The starting design is a nanobody (VHH) set against a CENP-V/GFA domain-containing protein from Simiduia, which it meets with all three CDR loops and part of its framework.

Target sequence: MHKSEERTLNRKAECCCGQLSVEVYGEPYLHSICHCSDCKKRTGSAFGISSYFKKDAVIAQSGKTDQYSFYHKEKNHEQIRHFCSSCGTTLYWYVSSFPDLVGIAGGCFIEDSLGEPTYSISHGGKLPWVRISEDIETNA

Starting nanobody: EVQLVESGGGLVQAGGSLRLFCAASGFTLSDFVVAWLRQAPGKRREWVALIIGPDYIEYADSVKDRFTISRDNAKNTVSLQMNSLKPEDTAIYFCARWENAVDRLWGQGTQVTVSS

Computed backbone of the complex, before any changes:
């Protein structure tokens, strides 16, 4: 496979119905697969994909959100999730441990505009039938 | 100039302990994700522990409860306390600062050898 051209510098994530969206510039600061129970429950899936961007990389946000705030016992931080008030998709969140970052649901980026996550965490919750690419687990 | 320098590696008996240090110059460590990674002979490099901001810490499952990452802001260092060491922990240990998801700043590495 030939080295691909840089994709667009602008990346857009949206909820299932499209009314909630966020647009960012550049690469995520952190990009991970998380197997913790809260991420599995947030997504209704085998894991969550967390992509954190610097807040100053956000170039647009639109749509109506509702919020869910909680203390994450395993991560030892407060988290505020923003989910679409119409379709329920949790699109972005803020955590007290990363005050300058916004977390964005990696699976919600349109046209697969992000690259691979660079690490995989909380494997105590990883389902045994899920296989994570060797590059992700070893190339942090 | 921006550098990371690891130290504290050496030879230790199985069941023993070592403390590794990562010293930063030219930047403030607490502003970045800092990670410890290791590479054993013939294996790919793997992440071991990371620290982000004041309180966010993650460990690889293979070292959880045995290794402790911590930061000393006054000395601008990150350390890795390694207890209950096993021969499988033998590797070159690297300290890395994450610029973003794709770019890293690496140290030179420090050898840890755990004898049976």
């Amino acid at each position: 496979m030939h080295k691909s051209e840089e994709r667009t510098l602008n990346r857009k994530a949206e909820c299932c119905c499209g009314q909630l969206s966020v647009e960012v510039y550049g690469e995520p600061y952190l990009h991970s697969i998380c197997h913790c129970s809260d991420c599995k429950k947030r997504t209704g899936s085998a894991f969550g994909i967390s992509s954190y961007f610097k807040k100053d990389a956000v170039i647009a946000q639109s749509g109506k959100t509702d919020q869910y705030s909680f203390y994450h016992k395993e991560k030892n931080h407060e988290q505020i999730r923003h989910f679409c008030s119409s379709c329920g998709t949790t699109l972005y969140w803020y955590v007290s441990s990363f005050p300058d970052l916004v977390g964005i649901a990696g699976g919600c980026f349109i046209e697969d505009s992000l690259g691979e996550p660079t690490y995989s965490i909380s494997h105590g919750g990883k389902l045994p039938w899920v296989r994570i690419s060797e590059d992700i687990e070893t190339n942090a | 100039e921006v550098q990371l320098v690891e130290s504290g590696g050496g030879l230790v008996q199985a069941g023993g302990s070592l403390r590794l240090f990562c010293a930063a110059s030219g930047f403030t460590l607490s502003d970045f994700v800092v990670a410890w990674l290791r590479q054993a002979p013939g294996k790919r490099r793997e992440w071991v522990a990371l620290i982000i901001g004041p309180d966010y810490i993650e460990y690889a499952d293979s070292v959880k409860d045995r290794f402790t990452i911590s930061r000393d802001n006054a000395k601008n260092t990150v350390s890795l306390q390694m207890n209950s060491l096993k021969p499988e922990d033998t590797a070159i240990y690297f300290c890395a600062r994450w610029e973003n998801a794709v770019d890293r700043l690496w140290g030179q590495g420090t050898q840890v050898t755990v004898s049976s």

Numbering is sequential along each chain and follows no antibody scheme. In CDR1, V33 rests on target Y29 and L30. In CDR2, L50 lies against target Y119, I52 against L30 and F98, and Y56 against K75 and F98, while E58 forms a salt bridge with K75. In CDR3, W98 spans target L30, Y119 and A140, N100 and V102 touch E27, and A101 makes a backbone hydrogen bond with P28. Framework residues, including R44 and W47, meet the target's C-terminal region. All structures here are computed rather than measured, as is every gain, loss or lack of change in binding.

Each trial mutates the reference, meaning the best design so far, and is compared with it.

Trial 1 makes I52V+N100Y+V102P, and predicted binding is weaker. In the reference, I52 touches target L30 and F98, while N100 and V102 lie against target E27. The variant cannot be placed reliably, so its contacts are unknown. Valine shortens a hydrophobic side chain, tyrosine adds bulk and proline restricts the backbone, and any of these could be responsible.

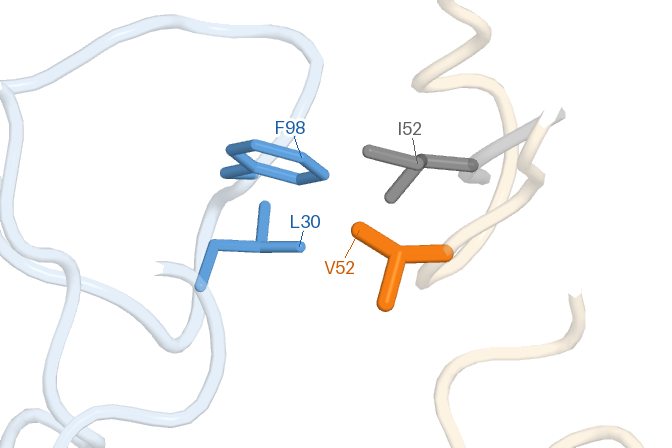
Binder mutation I52V is shown near target L30 and F98, with the old side chain gray, the new one orange and target residues blue. Throughout, dashed lines are the polar contacts of just the one model drawn; the text follows the consensus of the predictions, so the two can differ.

In trial 2, F32W+N100E is predicted to diminish binding greatly. Binder F32 only grazes target Y29 beforehand, and no dependable structure shows where the larger tryptophan goes. Glutamate at position 100 would bring a negative charge close to target E27, so repulsion is plausible, although the two mutations are not separated.

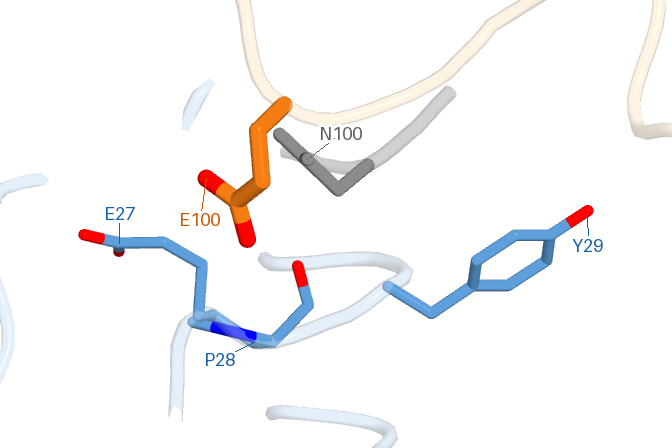
N100E is shown with the variant laid onto the reference pose, near target E27, P28 and Y29.

Trial 3 tests N100L alone, and predicted binding is much weaker. The asparagine sits against target E27, whereas the leucine variant has no trustworthy placement. Leucine is similar in size but has no amide for hydrogen bonding and prefers different backbone shapes. This suggests that polarity or loop geometry matters here.

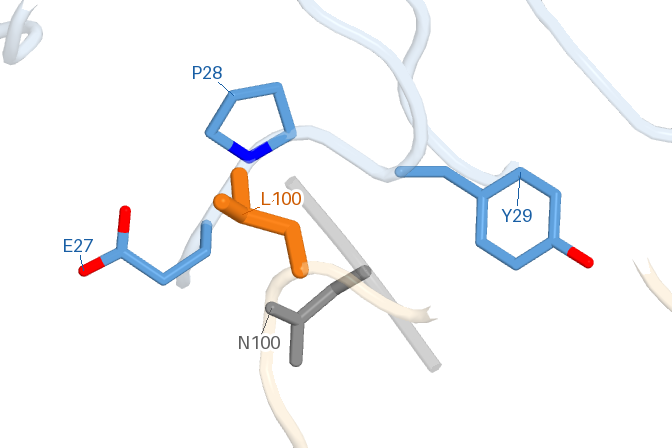
N100L is overlaid on the reference pose beside target E27, P28 and Y29.

Trial 4, L50V+I52L+W98I, gives weaker predicted binding. The original side chains together cover target L30, F98, Y119 and A140, and how the variant sits is uncertain. All the replacements are hydrophobic, but two are smaller and the third branches differently, so they may fill this surface less well.

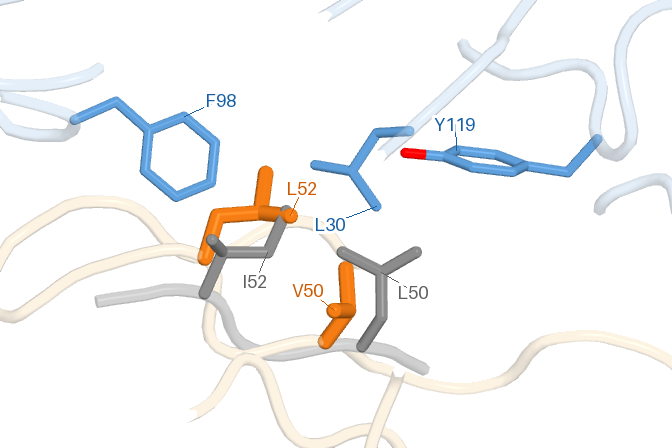
I52L and L50V are shown with target L30, F98 and Y119.

Trial 5 introduces F32E+V33L+W98E, which is predicted to boost binding. Position 32 still only brushes target Y29. Binder L33 keeps the contact with target L30 and forms a backbone hydrogen bond with Y29. Binder E98 gives up the tryptophan's contacts with target L30 and A140, but stays against Y119 and now hydrogen-bonds to it. Nearby, binder A35 also meets that tyrosine, while I52 loses touch with target L30.

A carboxylate is a good acceptor for a tyrosine hydroxyl, so a specific polar bond may be worth more here than broad coverage. The credit belongs to the set, however, and all three mutations pass into the new reference.

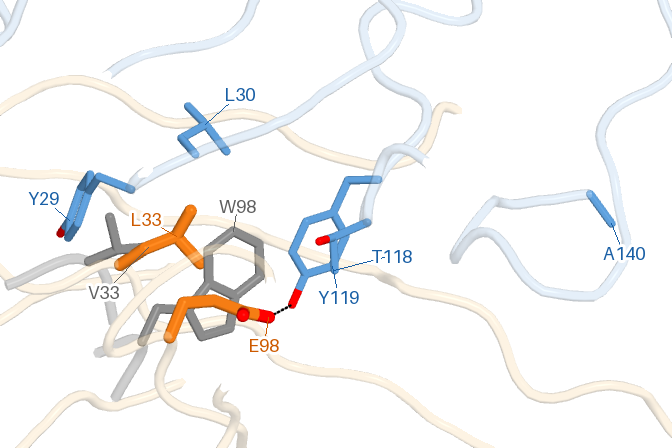
W98E and V33L appear among target Y29, L30, T118, Y119 and A140.

With L33I+E98Y in trial 6, predicted binding is weaker. Binder I33 touches target Y29 and L30 but lacks the backbone hydrogen bond. Binder Y98 leaves target Y119 and only skims Y29 and E137, and the salt bridge from binder R45 to target E137 also goes. The loss of these polar links probably outweighs small packing gains around target L30.

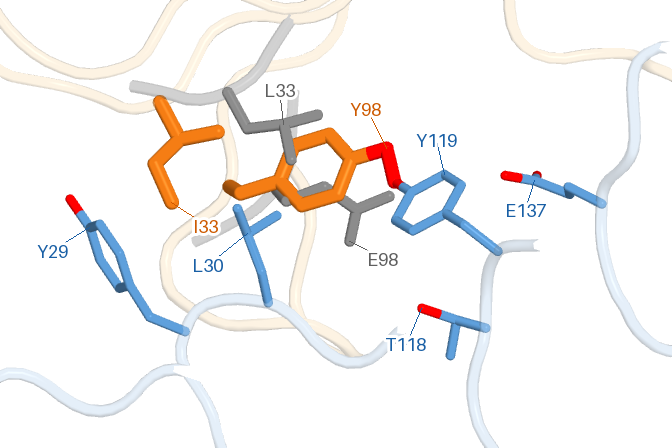
L33I and E98Y are shown with target Y29, L30, T118, Y119 and E137.

Trial 7 combines I52L+E98P and is predicted to diminish binding. Leucine at position 52 meets target F98 as isoleucine does. Proline, which has no side-chain acceptor, rests on target Y29 and loses the glutamate's bond to Y119. Binder R104 picks up a hydrogen bond to that same Y119, apparently without making up for the changes.

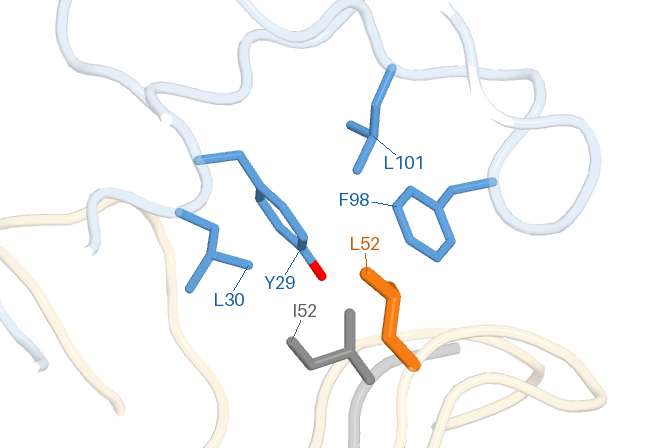
I52L is shown near target Y29, L30, F98 and L101.

In trial 8, L33R makes predicted binding far weaker. The leucine lies on target L30 with a backbone hydrogen bond to Y29, and the arginine variant finds no convincing position. A long, charged side chain is likely a poor match for this hydrophobic spot, since burying a charge without a partner is costly.

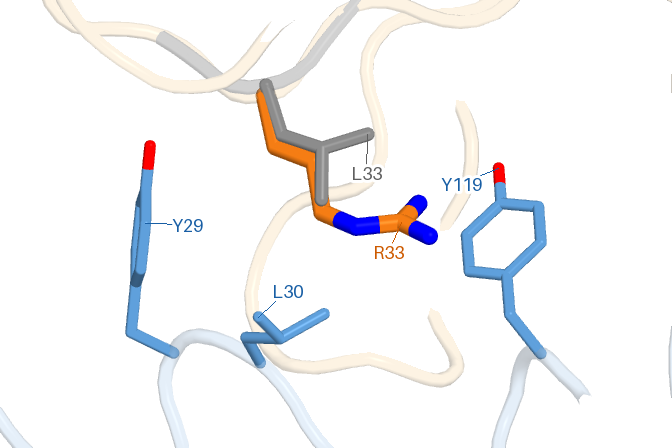
L33R is laid onto the reference pose beside target Y29, L30 and Y119.

Trial 9 makes Y56H+N100T, and the result is weaker predicted binding. Binder Y56 hydrogen-bonds to target K75 and lies against K75 and F98. The smaller histidine keeps the F98 contact but bonds to S97 instead. Threonine rests on target E27, which the asparagine touches only lightly in this reference. Either the smaller ring or the loss of asparagine could account for the decline.

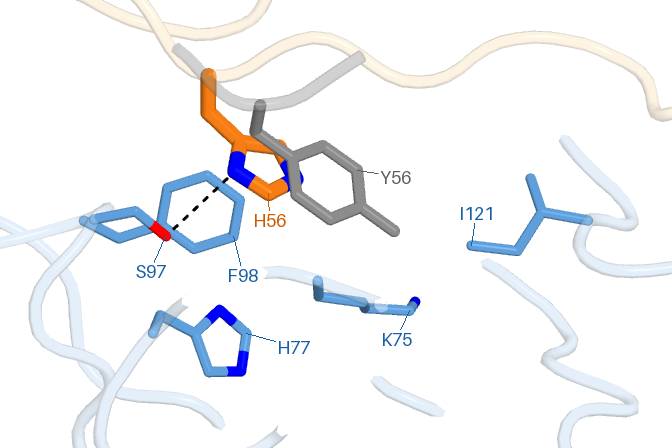
Y56H is shown among target K75, H77, S97, F98 and I121.

Trial 10 makes the single mutation Y56W, and predicted binding is much stronger. The tyrosine's contacts with target K75 and F98, including its hydrogen bond, give way to tryptophan packing against Y52, H77, V95 and S97. Elsewhere, binder I52 regains target L30, binder P54 meets target F98, and binder D31 forms a backbone hydrogen bond with target Y29.

The broad indole ring seems to reach a partly hydrophobic patch that the smaller rings do not cover. Because the mutation stands alone, the gain can be assigned to it, and W56 joins the reference.

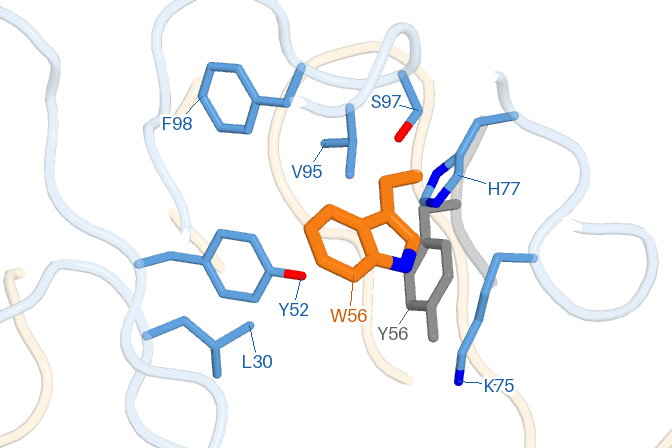
Y56W is shown with target L30, Y52, K75, H77, V95, S97 and F98.

Trial 11, D31N+I52L+A101M, is predicted to diminish binding sharply. In the reference, D31 bonds through the backbone with target Y29, I52 touches target L30, and A101 makes backbone hydrogen bonds with target P28 and T118. The variant's arrangement is unresolved. Backbone bonds need a close approach, which methionine might obstruct, but the other mutations may also contribute.

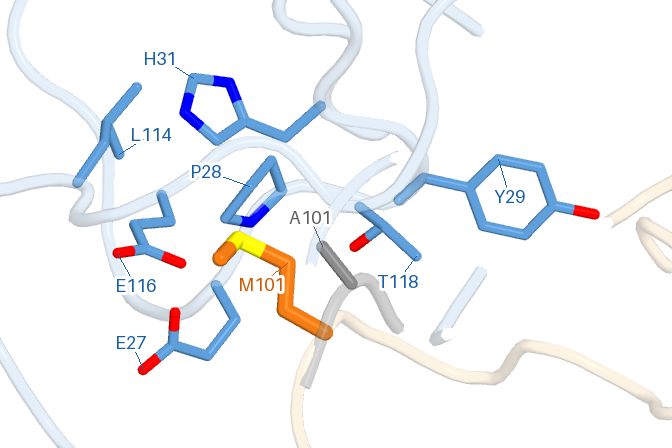
A101M appears with target residues including E27, P28, Y29 and T118.

For E32Q+E99R, in trial 12, predicted binding is stronger. Position 32 remains at the fringe of target Y29, and R99 just reaches that residue, whereas E99 has no lasting contact. Binder I52 gains a backbone hydrogen bond with target Y29 as D31 loses its own, and W56 gains contact with target F98 as P54 loses it.

The mutated side chains' contacts explain little. Removing two negative charges and adding a positive one may suit a site bearing target E27 and E137, or may help the loops settle. Both mutations are carried forward.

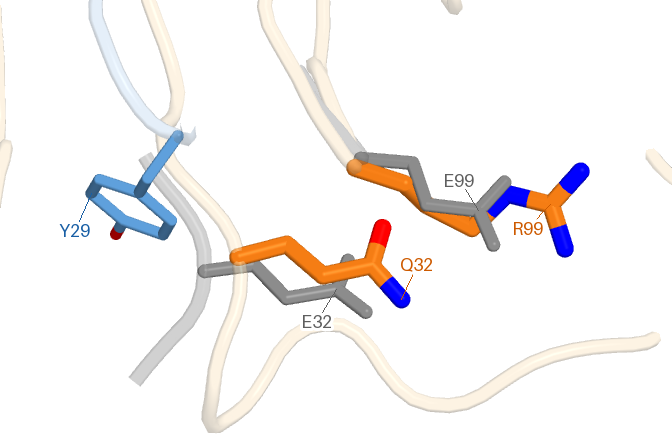
E99R and E32Q are shown beside target Y29.

Trial 13 applies D55N+W56Y+E98W, giving far weaker predicted binding. Binder position 55 lets go of target S97, and position 56 retreats from target Y52, V95, S97 and F98 to K75. Binder W98 touches target Y119 and E137 but lacks the glutamate's hydrogen bond, and binder L33 loses its hold on target Y29. Two of these mutations restore starting residues, and trial 10 suggests that giving up W56 is a substantial part of the cost.

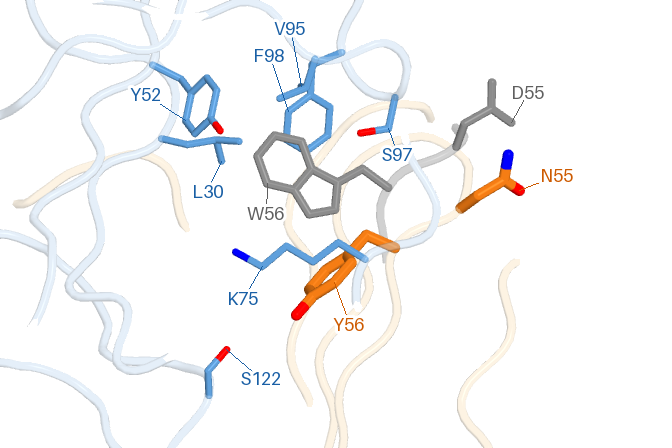
W56Y and D55N appear with target residues including Y52, K75, V95, S97 and F98.

In trial 14, N100M is predicted to diminish binding greatly. Both side chains lie against target E27, so the contacts do not explain the drop. Taken with N100L, the result suggests that a hydrophobic side chain cannot stand in for this small polar amide.

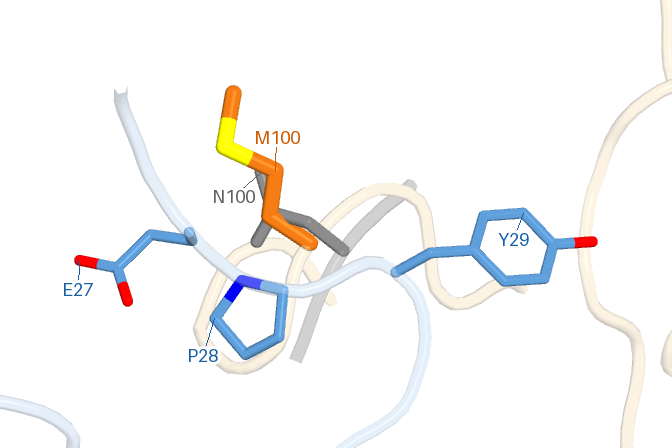
N100M is shown beside target E27, P28 and Y29.

Trial 15 tests L50I, and predicted binding is essentially unchanged. Either isomer rests on target Y119, so this contact appears to tolerate a shift in branching. The reference keeps L50.

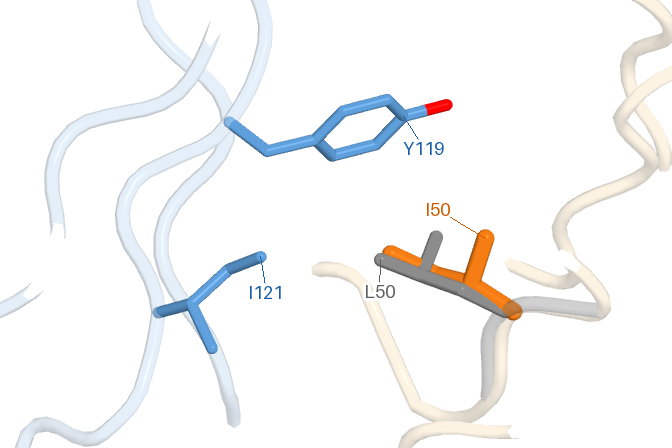
L50I is shown with target Y119 and I121.

With G53D, trial 16 yields weaker predicted binding. The glycine grazes target F98, and the aspartate only skims S97 and F98. Its neighbors change more: binder W56 trades target V95 for L30 and L101, binder D55 leaves target S97, and binder L33 stops packing against target Y29. Replacing a flexible glycine with a charged residue near D55 may distort CDR2.

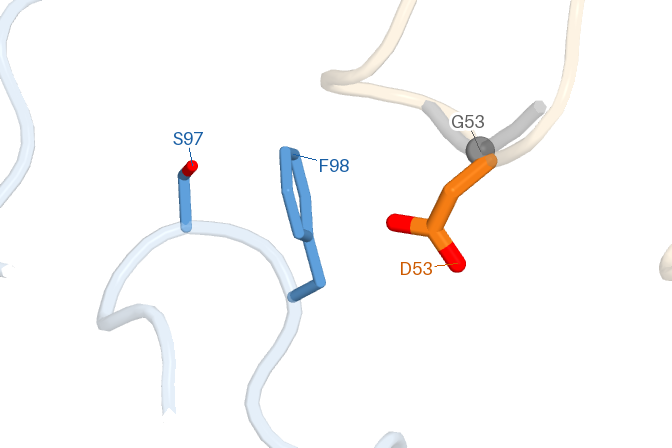
G53D is shown near target S97 and F98.

The best design overall comes from trial 12. Relative to the start it carries F32Q+V33L+Y56W+W98E+E99R, its predicted binding is much stronger, and its interface is modelled with confidence.

Final nanobody: EVQLVESGGGLVQAGGSLRLFCAASGFTLSDQLVAWLRQAPGKRREWVALIIGPDWIEYADSVKDRFTISRDNAKNTVSLQMNSLKPEDTAIYFCARERNAVDRLWGQGTQVTVSS

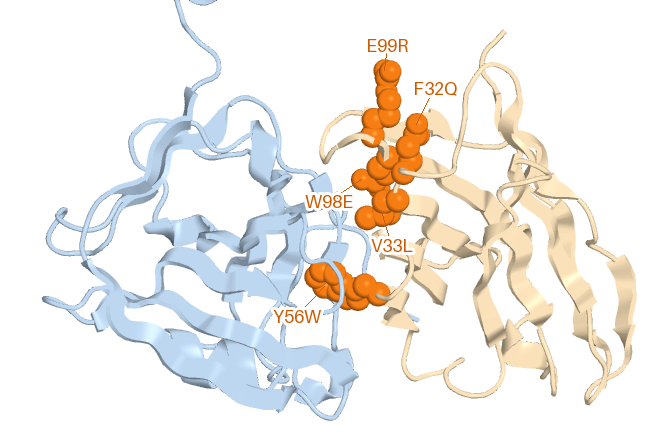
The whole final complex is shown with the target pale blue, the binder pale orange and the side chains that differ from the start as orange spheres.

Against this target, the predictions most clearly favor tryptophan at binder position 56, spread over target Y52, V95, S97 and F98. They also favor aliphatic side chains on the surface formed by target Y29, L30 and Y119: leucine at binder position 33, leucine or isoleucine at 50, and isoleucine at 52. Glutamate at binder position 98 supplies a hydrogen bond to target Y119, and Q32 with R99 suits the edge of the interface. The preferences at 32, 52, 98 and 99, and for leucine over its close relatives at 33, rest on combined mutations and are less certain.

The favored design also keeps N100 beside target E27, a small A101 against target P28, and glycine at 53. Its salt bridges, from binder E58 to target K75 and from binder R45 and R104 to target E137, are untested by mutation, as is the hold of framework R44 and W47 on the target's C-terminal region. The predictions argue against arginine at binder position 33, aspartate at 53, smaller rings at 56 and hydrophobic replacements at 100, and more tentatively against bulk at 101 or any exchange at 98 that gives up the bond to target Y119.